# Fitting a minibinder to a helical patch of beta-phosphoglucomutase

The surface in question is a helix and its flanking loops on bacterial beta-phosphoglucomutase, covered by the first two helices of a 71-residue minibinder. No measured structure or affinity backs what follows; every pose and outcome is a prediction.

Target sequence: MKEYQAYLFDMDGTLVNSEPLKGMALAQACNDYGAKVDFNIYKEVMGESWPVVTGHFFHQAGISPELAEFNTYFRAHYEALLAKQLELNEGAKEYLLALKQQGKICGVVSSAATWMVENILQSLDLNDMFDVVITQEHVTKHKPDPEAYFLALEHLNLDADSTVIFEDSAAGVAAGVETGCDVVAIHHEFNGKNDLSGAILQIDRYQQVNELSGTL

Starting binder: NLPDITDEERQYMEELADYYKRKIRESGGSERDKYVSLFEAQARNFMKGQGIPESSSALALLERLLDELRQ

The target presents Glu48 and Ser49 in a loop, then a helix carrying Pro51, Val52, Gly55, His56, Phe58 and His59, and farther along Gly62, Ser64 and Leu67. All changes are made in the binder, and each candidate is compared with the incumbent, the best design so far.

## Aspartate 18 to glutamate, glutamate 31 to leucine, glutamine 50 to asparagine

None of these residues steadily touches the target. The candidate is computed to be strongly unfavorable. The replacements make no steady contact either, and binder Tyr19 loses its hydrogen bond to target His59, for reasons the contacts leave unclear.

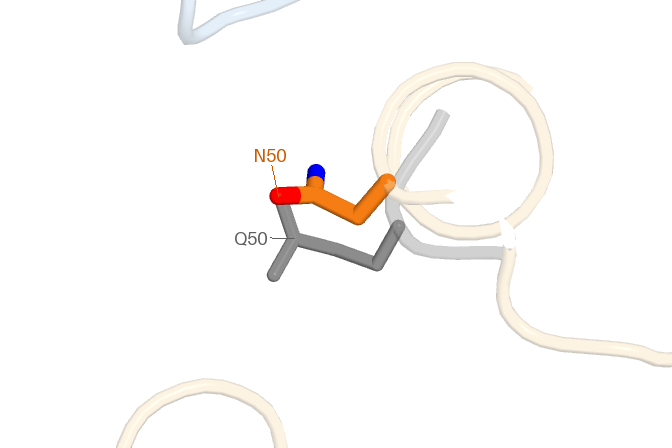
Glutamine 50 to asparagine, old side chain gray and new orange, with target residues, otherwise blue, too distant to draw. Dashes in these pictures mark polar contacts in a single prediction; the text counts only contacts that most of the models share.

## Leucine 16 to glutamine, arginine 22 to valine

Leu16 grazes target Pro51 and Gly55, while Arg22 forms a salt bridge with target Glu48. This pair is computed to be very unfavorable, and no reliable pose emerges. Valine cannot pair with a carboxylate, and glutamine may be too polar beside the proline.

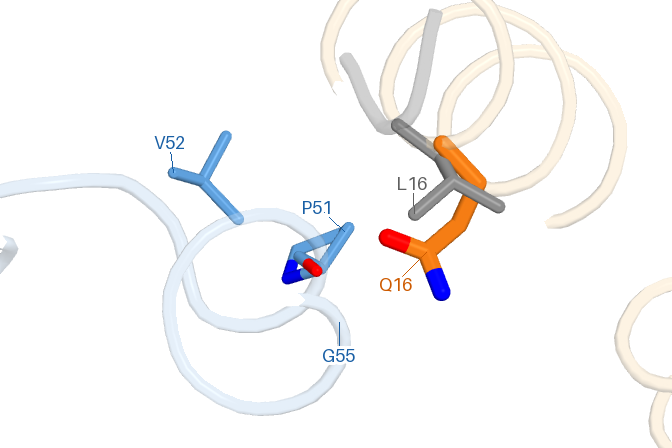
Leucine 16 to glutamine, with target Pro51, Val52 and Gly55.

## Glutamate 15 to alanine, lysine 23 to tyrosine

Glu15 hydrogen-bonds to target Ser49 and lies against Pro51; Lys23 only brushes target His59. The result is computed to be sharply unfavorable, with the binder's placement uncertain. Alanine gives up the hydrogen bond, but the new ring at 23 could equally be responsible.

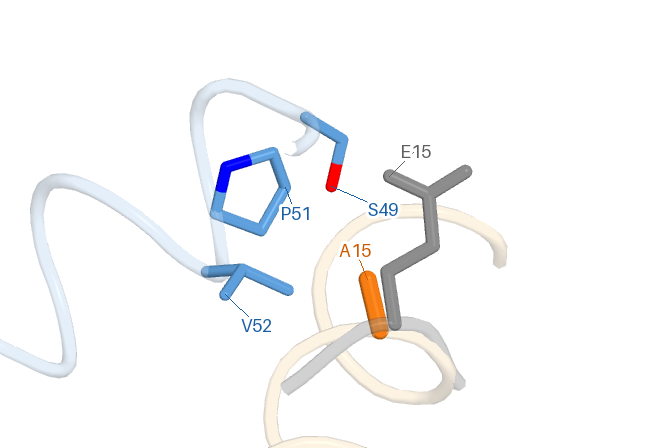
Glutamate 15 to alanine, with target Ser49, Pro51 and Val52.

## Tyrosine 20 to leucine, phenylalanine 46 to tryptophan

Tyr20 rests on target His59, and Phe46 on target Leu67. Changing both is computed to be highly unfavorable and leaves no trustworthy pose. Leucine may cover the histidine less well, or tryptophan may be too bulky.

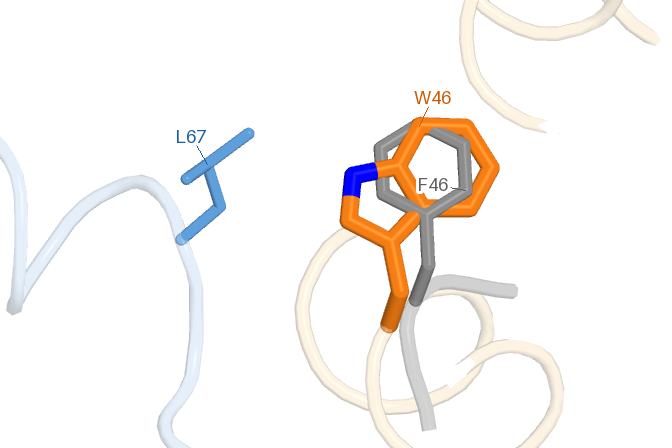
Phenylalanine 46 to tryptophan, with target Leu67.

## Tyrosine 12 to methionine, glutamate 15 to tryptophan

Tyr12 spans target Pro51 and Leu67, and Glu15 meets Ser49 and Pro51. By a wide margin, the candidate is computed to be unfavorable. Without a dependable pose, I can only infer that Pro51 tolerates poorly this reshaping of its neighbors.

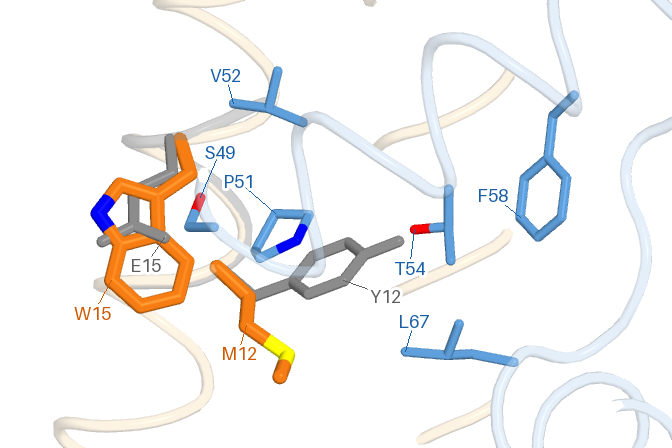
Tyrosine 12 to methionine and glutamate 15 to tryptophan, overlaid on the earlier pose, with target Ser49, Pro51 and Leu67 among those drawn.

## Glutamate 15 to alanine, leucine 38 to phenylalanine, phenylalanine 46 to tyrosine

Glu15 engages target Ser49 and Pro51, Leu38 leans on His59, and Phe46 on Leu67. The combination is computed to be favorable and becomes the incumbent.

Ala15 keeps the Pro51 contact without the hydrogen bond, while Phe38 and Tyr46 keep their predecessors' partners. A flat ring may suit the imidazole of His59 better than leucine does, though no change is isolated. Since alanine is tolerated here, suspicion for its earlier result shifts toward Tyr23.

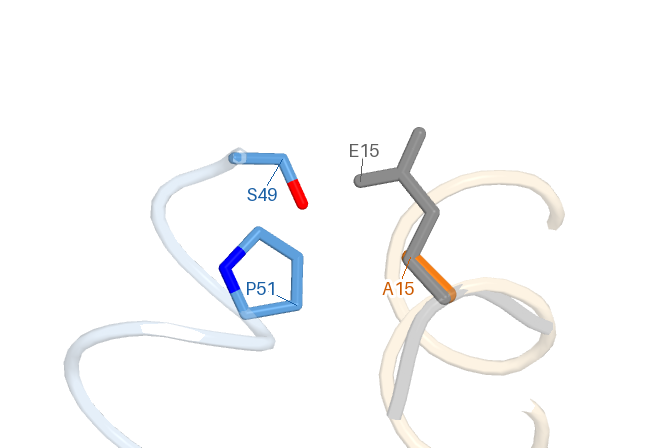
Glutamate 15 to alanine, with target Ser49 and Pro51.

## Leucine 16 to phenylalanine, alanine 41 to phenylalanine, tyrosine 46 to glutamate

Leu16 now sits against target Pro51, Ala41 skims Ser64, and Tyr46 covers Leu67. These changes are computed to be severely unfavorable, yielding no convincing pose. The added rings may crowd the interface, and a carboxylate is a poor partner for leucine.

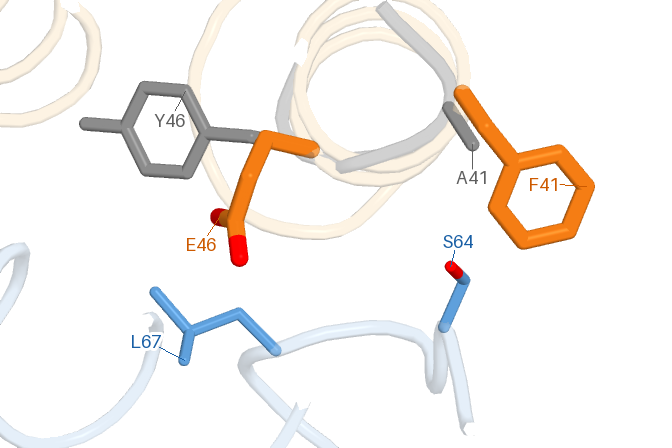
Alanine 41 to phenylalanine and tyrosine 46 to glutamate, overlaid on the earlier pose, with target Ser64 and Leu67.

## Tyrosine 12 to glutamate, arginine 22 to asparagine

Tyr12 contacts target Pro51 and Leu67; Arg22 pairs with Glu48. The candidate is computed to be strongly unfavorable, and the pose shifts.

Glu12 retains only Pro51, and Asn22 has no steady partner. Binder Gln42 gains hydrogen bonds to target Thr54 and the Pro51 backbone, but binder Tyr20 leaves His59 and binder Asn45 releases the Ser64 backbone. Losing both ring and salt bridge probably lets the binder slide.

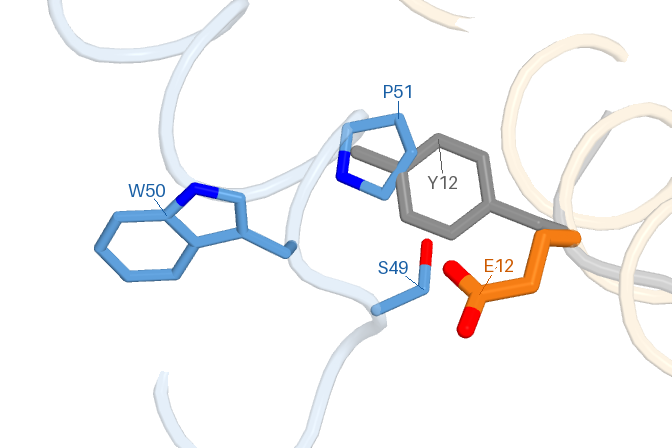
Tyrosine 12 to glutamate, the old binder overlaid on the new pose, with target Ser49, Trp50 and Pro51.

## Alanine 15 to glutamate, glutamine 50 to asparagine

Ala15 touches target Pro51, and binder Gln50 has no steady partner. This pair is computed to be favorable, and both changes carry forward in the new incumbent.

Glu15 recovers its hydrogen bond to the target's Ser49 hydroxyl while still lying against Pro51. That is the likelier source of the gain, although Asn50, still out of contact, could contribute indirectly.

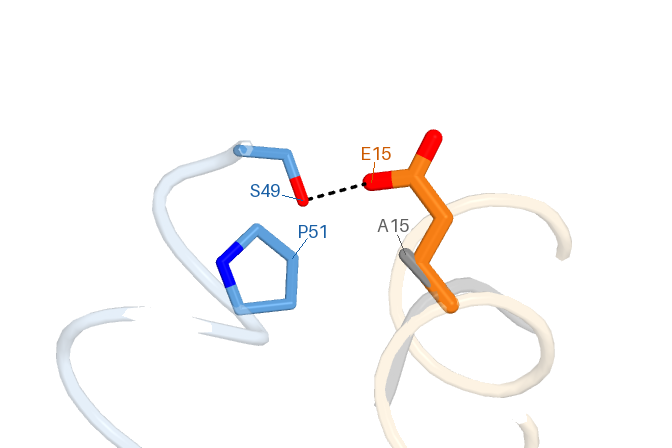
Alanine 15 to glutamate, with target Ser49 and Pro51.

## Tyrosine 19 to serine, lysine 23 to leucine

Tyr19 nestles among target Val52, His56 and His59, hydrogen-bonding to both histidines; Lys23 lightly touches His59. The outcome is computed to be very unfavorable.

The binder adopts a different pose, with Ser19 bonded to target Ser49 and Leu23 against Glu48. Serine keeps a hydroxyl but lacks the ring's reach and surface, so a central anchor is probably gone.

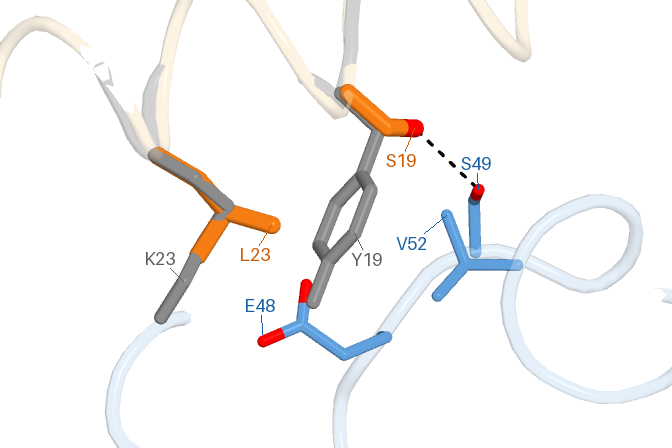
Tyrosine 19 to serine and lysine 23 to leucine, the old binder overlaid on the new pose, with target Glu48, Ser49 and Val52.

## Proline 53 to glutamate, glutamate 54 to aspartate, serine 56 to aspartate

These binder residues, in a loop and the third helix, lack steady target contacts. The candidate is computed to be essentially neutral, so the incumbent stays. The new acidic side chains also stay clear of the target, which presumably explains the tolerance.

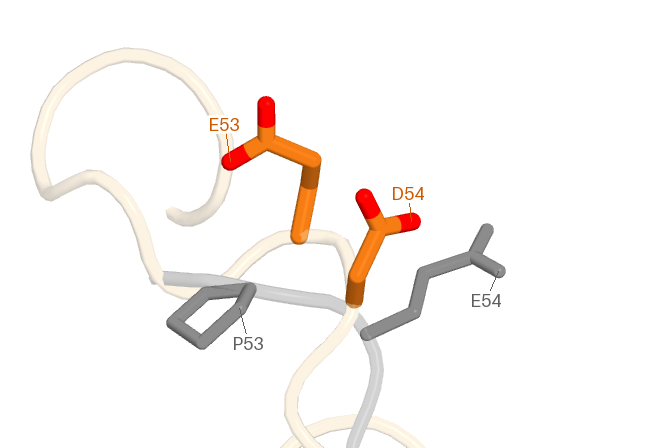
Proline 53 to glutamate and glutamate 54 to aspartate, the old binder overlaid on the new pose, with no target residue near enough to draw.

## Aspartate 18 to glutamate, phenylalanine 38 to leucine, proline 53 to glutamate

Of these, only Phe38 steadily touches the target, at His59 and, in this incumbent, Gly62. The set is computed to be unfavorable.

Leu38 keeps His59 but misses Gly62. Binder Tyr19 shifts its packing from His59 to Gly55, and Tyr20 loses a hydrogen bond to the target's Gly55 backbone. The ring at 38 may brace this cluster, although Glu18 has appeared in an unfavorable candidate before.

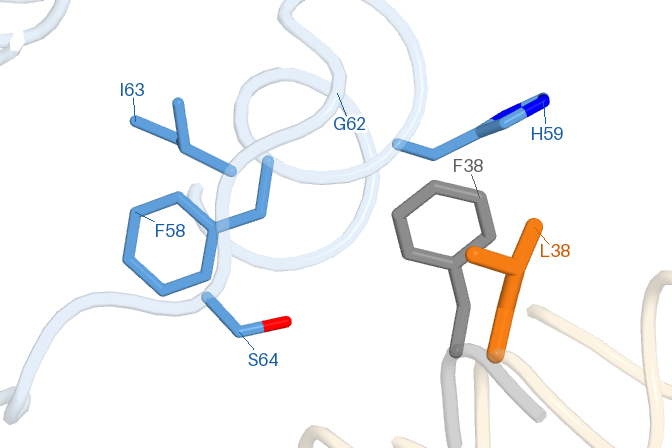
Phenylalanine 38 to leucine, with target Phe58, His59, Gly62, Ile63 and Ser64.

## Glutamate 15 to alanine, tyrosine 20 to lysine, arginine 22 to serine

Glu15 bonds to target Ser49, Tyr20 bonds to the Gly55 backbone while covering His59, and Arg22 pairs with Glu48. Replacing them is computed to be heavily unfavorable.

Ala15 holds only Pro51, Lys20 and Ser22 find no steady partners, and binder Tyr19 lets go of His59. A new hydrogen bond from binder Tyr12 to target Thr54 apparently cannot offset these losses.

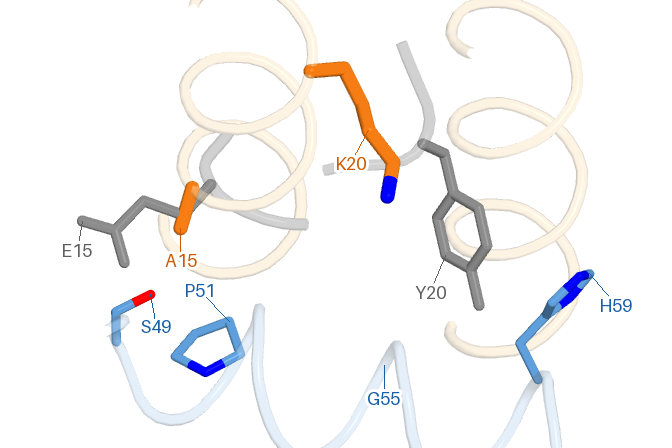
Glutamate 15 to alanine and tyrosine 20 to lysine, with target Ser49, Pro51, Gly55 and His59.

## Arginine 22 to histidine, tyrosine 35 to leucine

Arg22 reaches target Glu48, and Tyr35 lies against His59. Together the changes are computed to be strongly unfavorable.

His22, shorter and mostly uncharged, makes no steady contact, and Leu35 scarcely meets His59. The hydrogen bonds from binder Tyr19 to His59 and Tyr20 to Gly55 also vanish, suggesting that these contacts support one another.

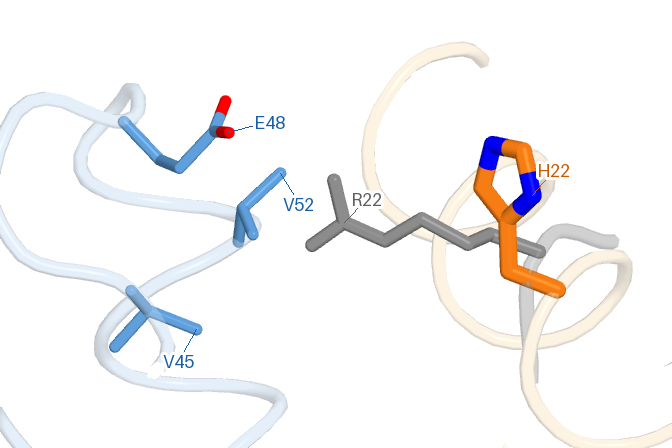
Arginine 22 to histidine, with target Val45, Glu48 and Val52.

## Glutamate 15 to glutamine, phenylalanine 38 to asparagine

Glu15 meets target Ser49 and Pro51, while Phe38 covers His59 and Gly62. This candidate is computed to be unfavorable.

Gln15 preserves glutamate's contacts, so I suspect position 38. Asn38 hydrogen-bonds to His59 instead of packing there, binder Tyr19 loses its hold on that histidine, and Tyr20 loses its Gly55 bond. A small amide seems a poor substitute for the ring.

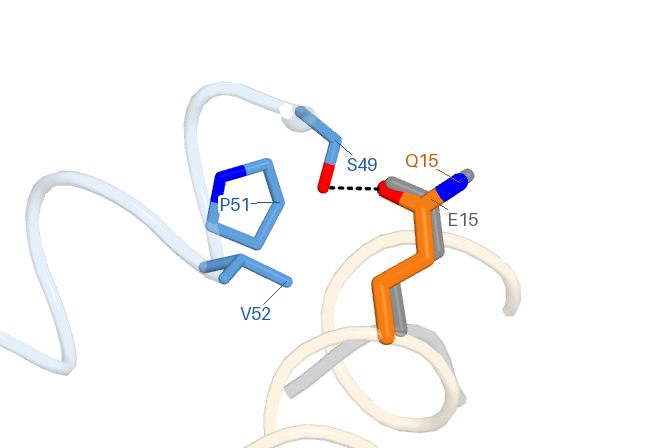
Glutamate 15 to glutamine, with target Ser49, Pro51 and Val52.

## Glutamate 15 to arginine, arginine 22 to tyrosine

Glu15 accepts a hydrogen bond from target Ser49, and Arg22 complements Glu48. With a large penalty, the pair is computed to be unfavorable, and no credible pose results. Tyrosine cannot form the salt bridge, and arginine may fit poorly beside Ser49 and Pro51.

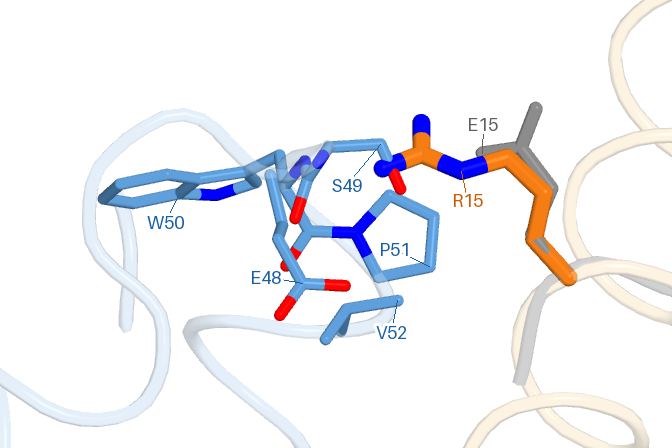
Glutamate 15 to arginine, overlaid on the earlier pose, with target Glu48, Ser49, Trp50, Pro51 and Val52.

## What this target asks of a binder

The best design carries leucine 38 to phenylalanine, phenylalanine 46 to tyrosine and glutamine 50 to asparagine, with Glu15 restored. It is computed to be far more favorable than the start, with a confidently predicted interface.

Final binder: NLPDITDEERQYMEELADYYKRKIRESGGSERDKYVSFFEAQARNYMKGNGIPESSSALALLERLLDELRQ

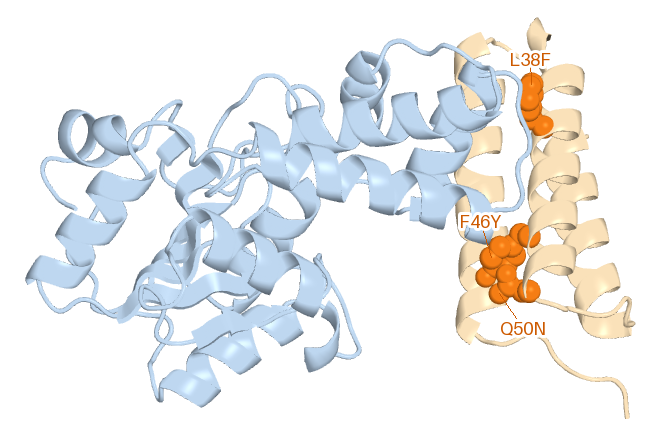
The final complex, target pale blue and binder pale orange, with side chains that differ from the start as orange spheres.

Because changes always came in groups, individual preferences remain inferences. The predictions favor an aromatic cluster around target His59, built from binder Tyr19, Tyr20, Tyr35 and Phe38, with the Tyr19 and Tyr20 side chains also suited to hydrogen bonding. They favor binder Tyr12, Leu16 and Tyr46 over the nonpolar surface of target Pro51 and Leu67. At the polar edge, they favor binder Glu15 beside target Ser49 and Arg22 opposite Glu48; every candidate lacking that arginine is computed to be strongly unfavorable.

Binder Gln42 on target Phe58 and binder Asn45 at the Ser64 backbone complete the interface, though neither was varied. Binder positions 53, 54 and 56 appear to accept acidic residues. The predictions argue against shrinking the rings around His59, putting charge against Leu67, adding bulk at tight contacts, or giving up the salt bridge to Glu48.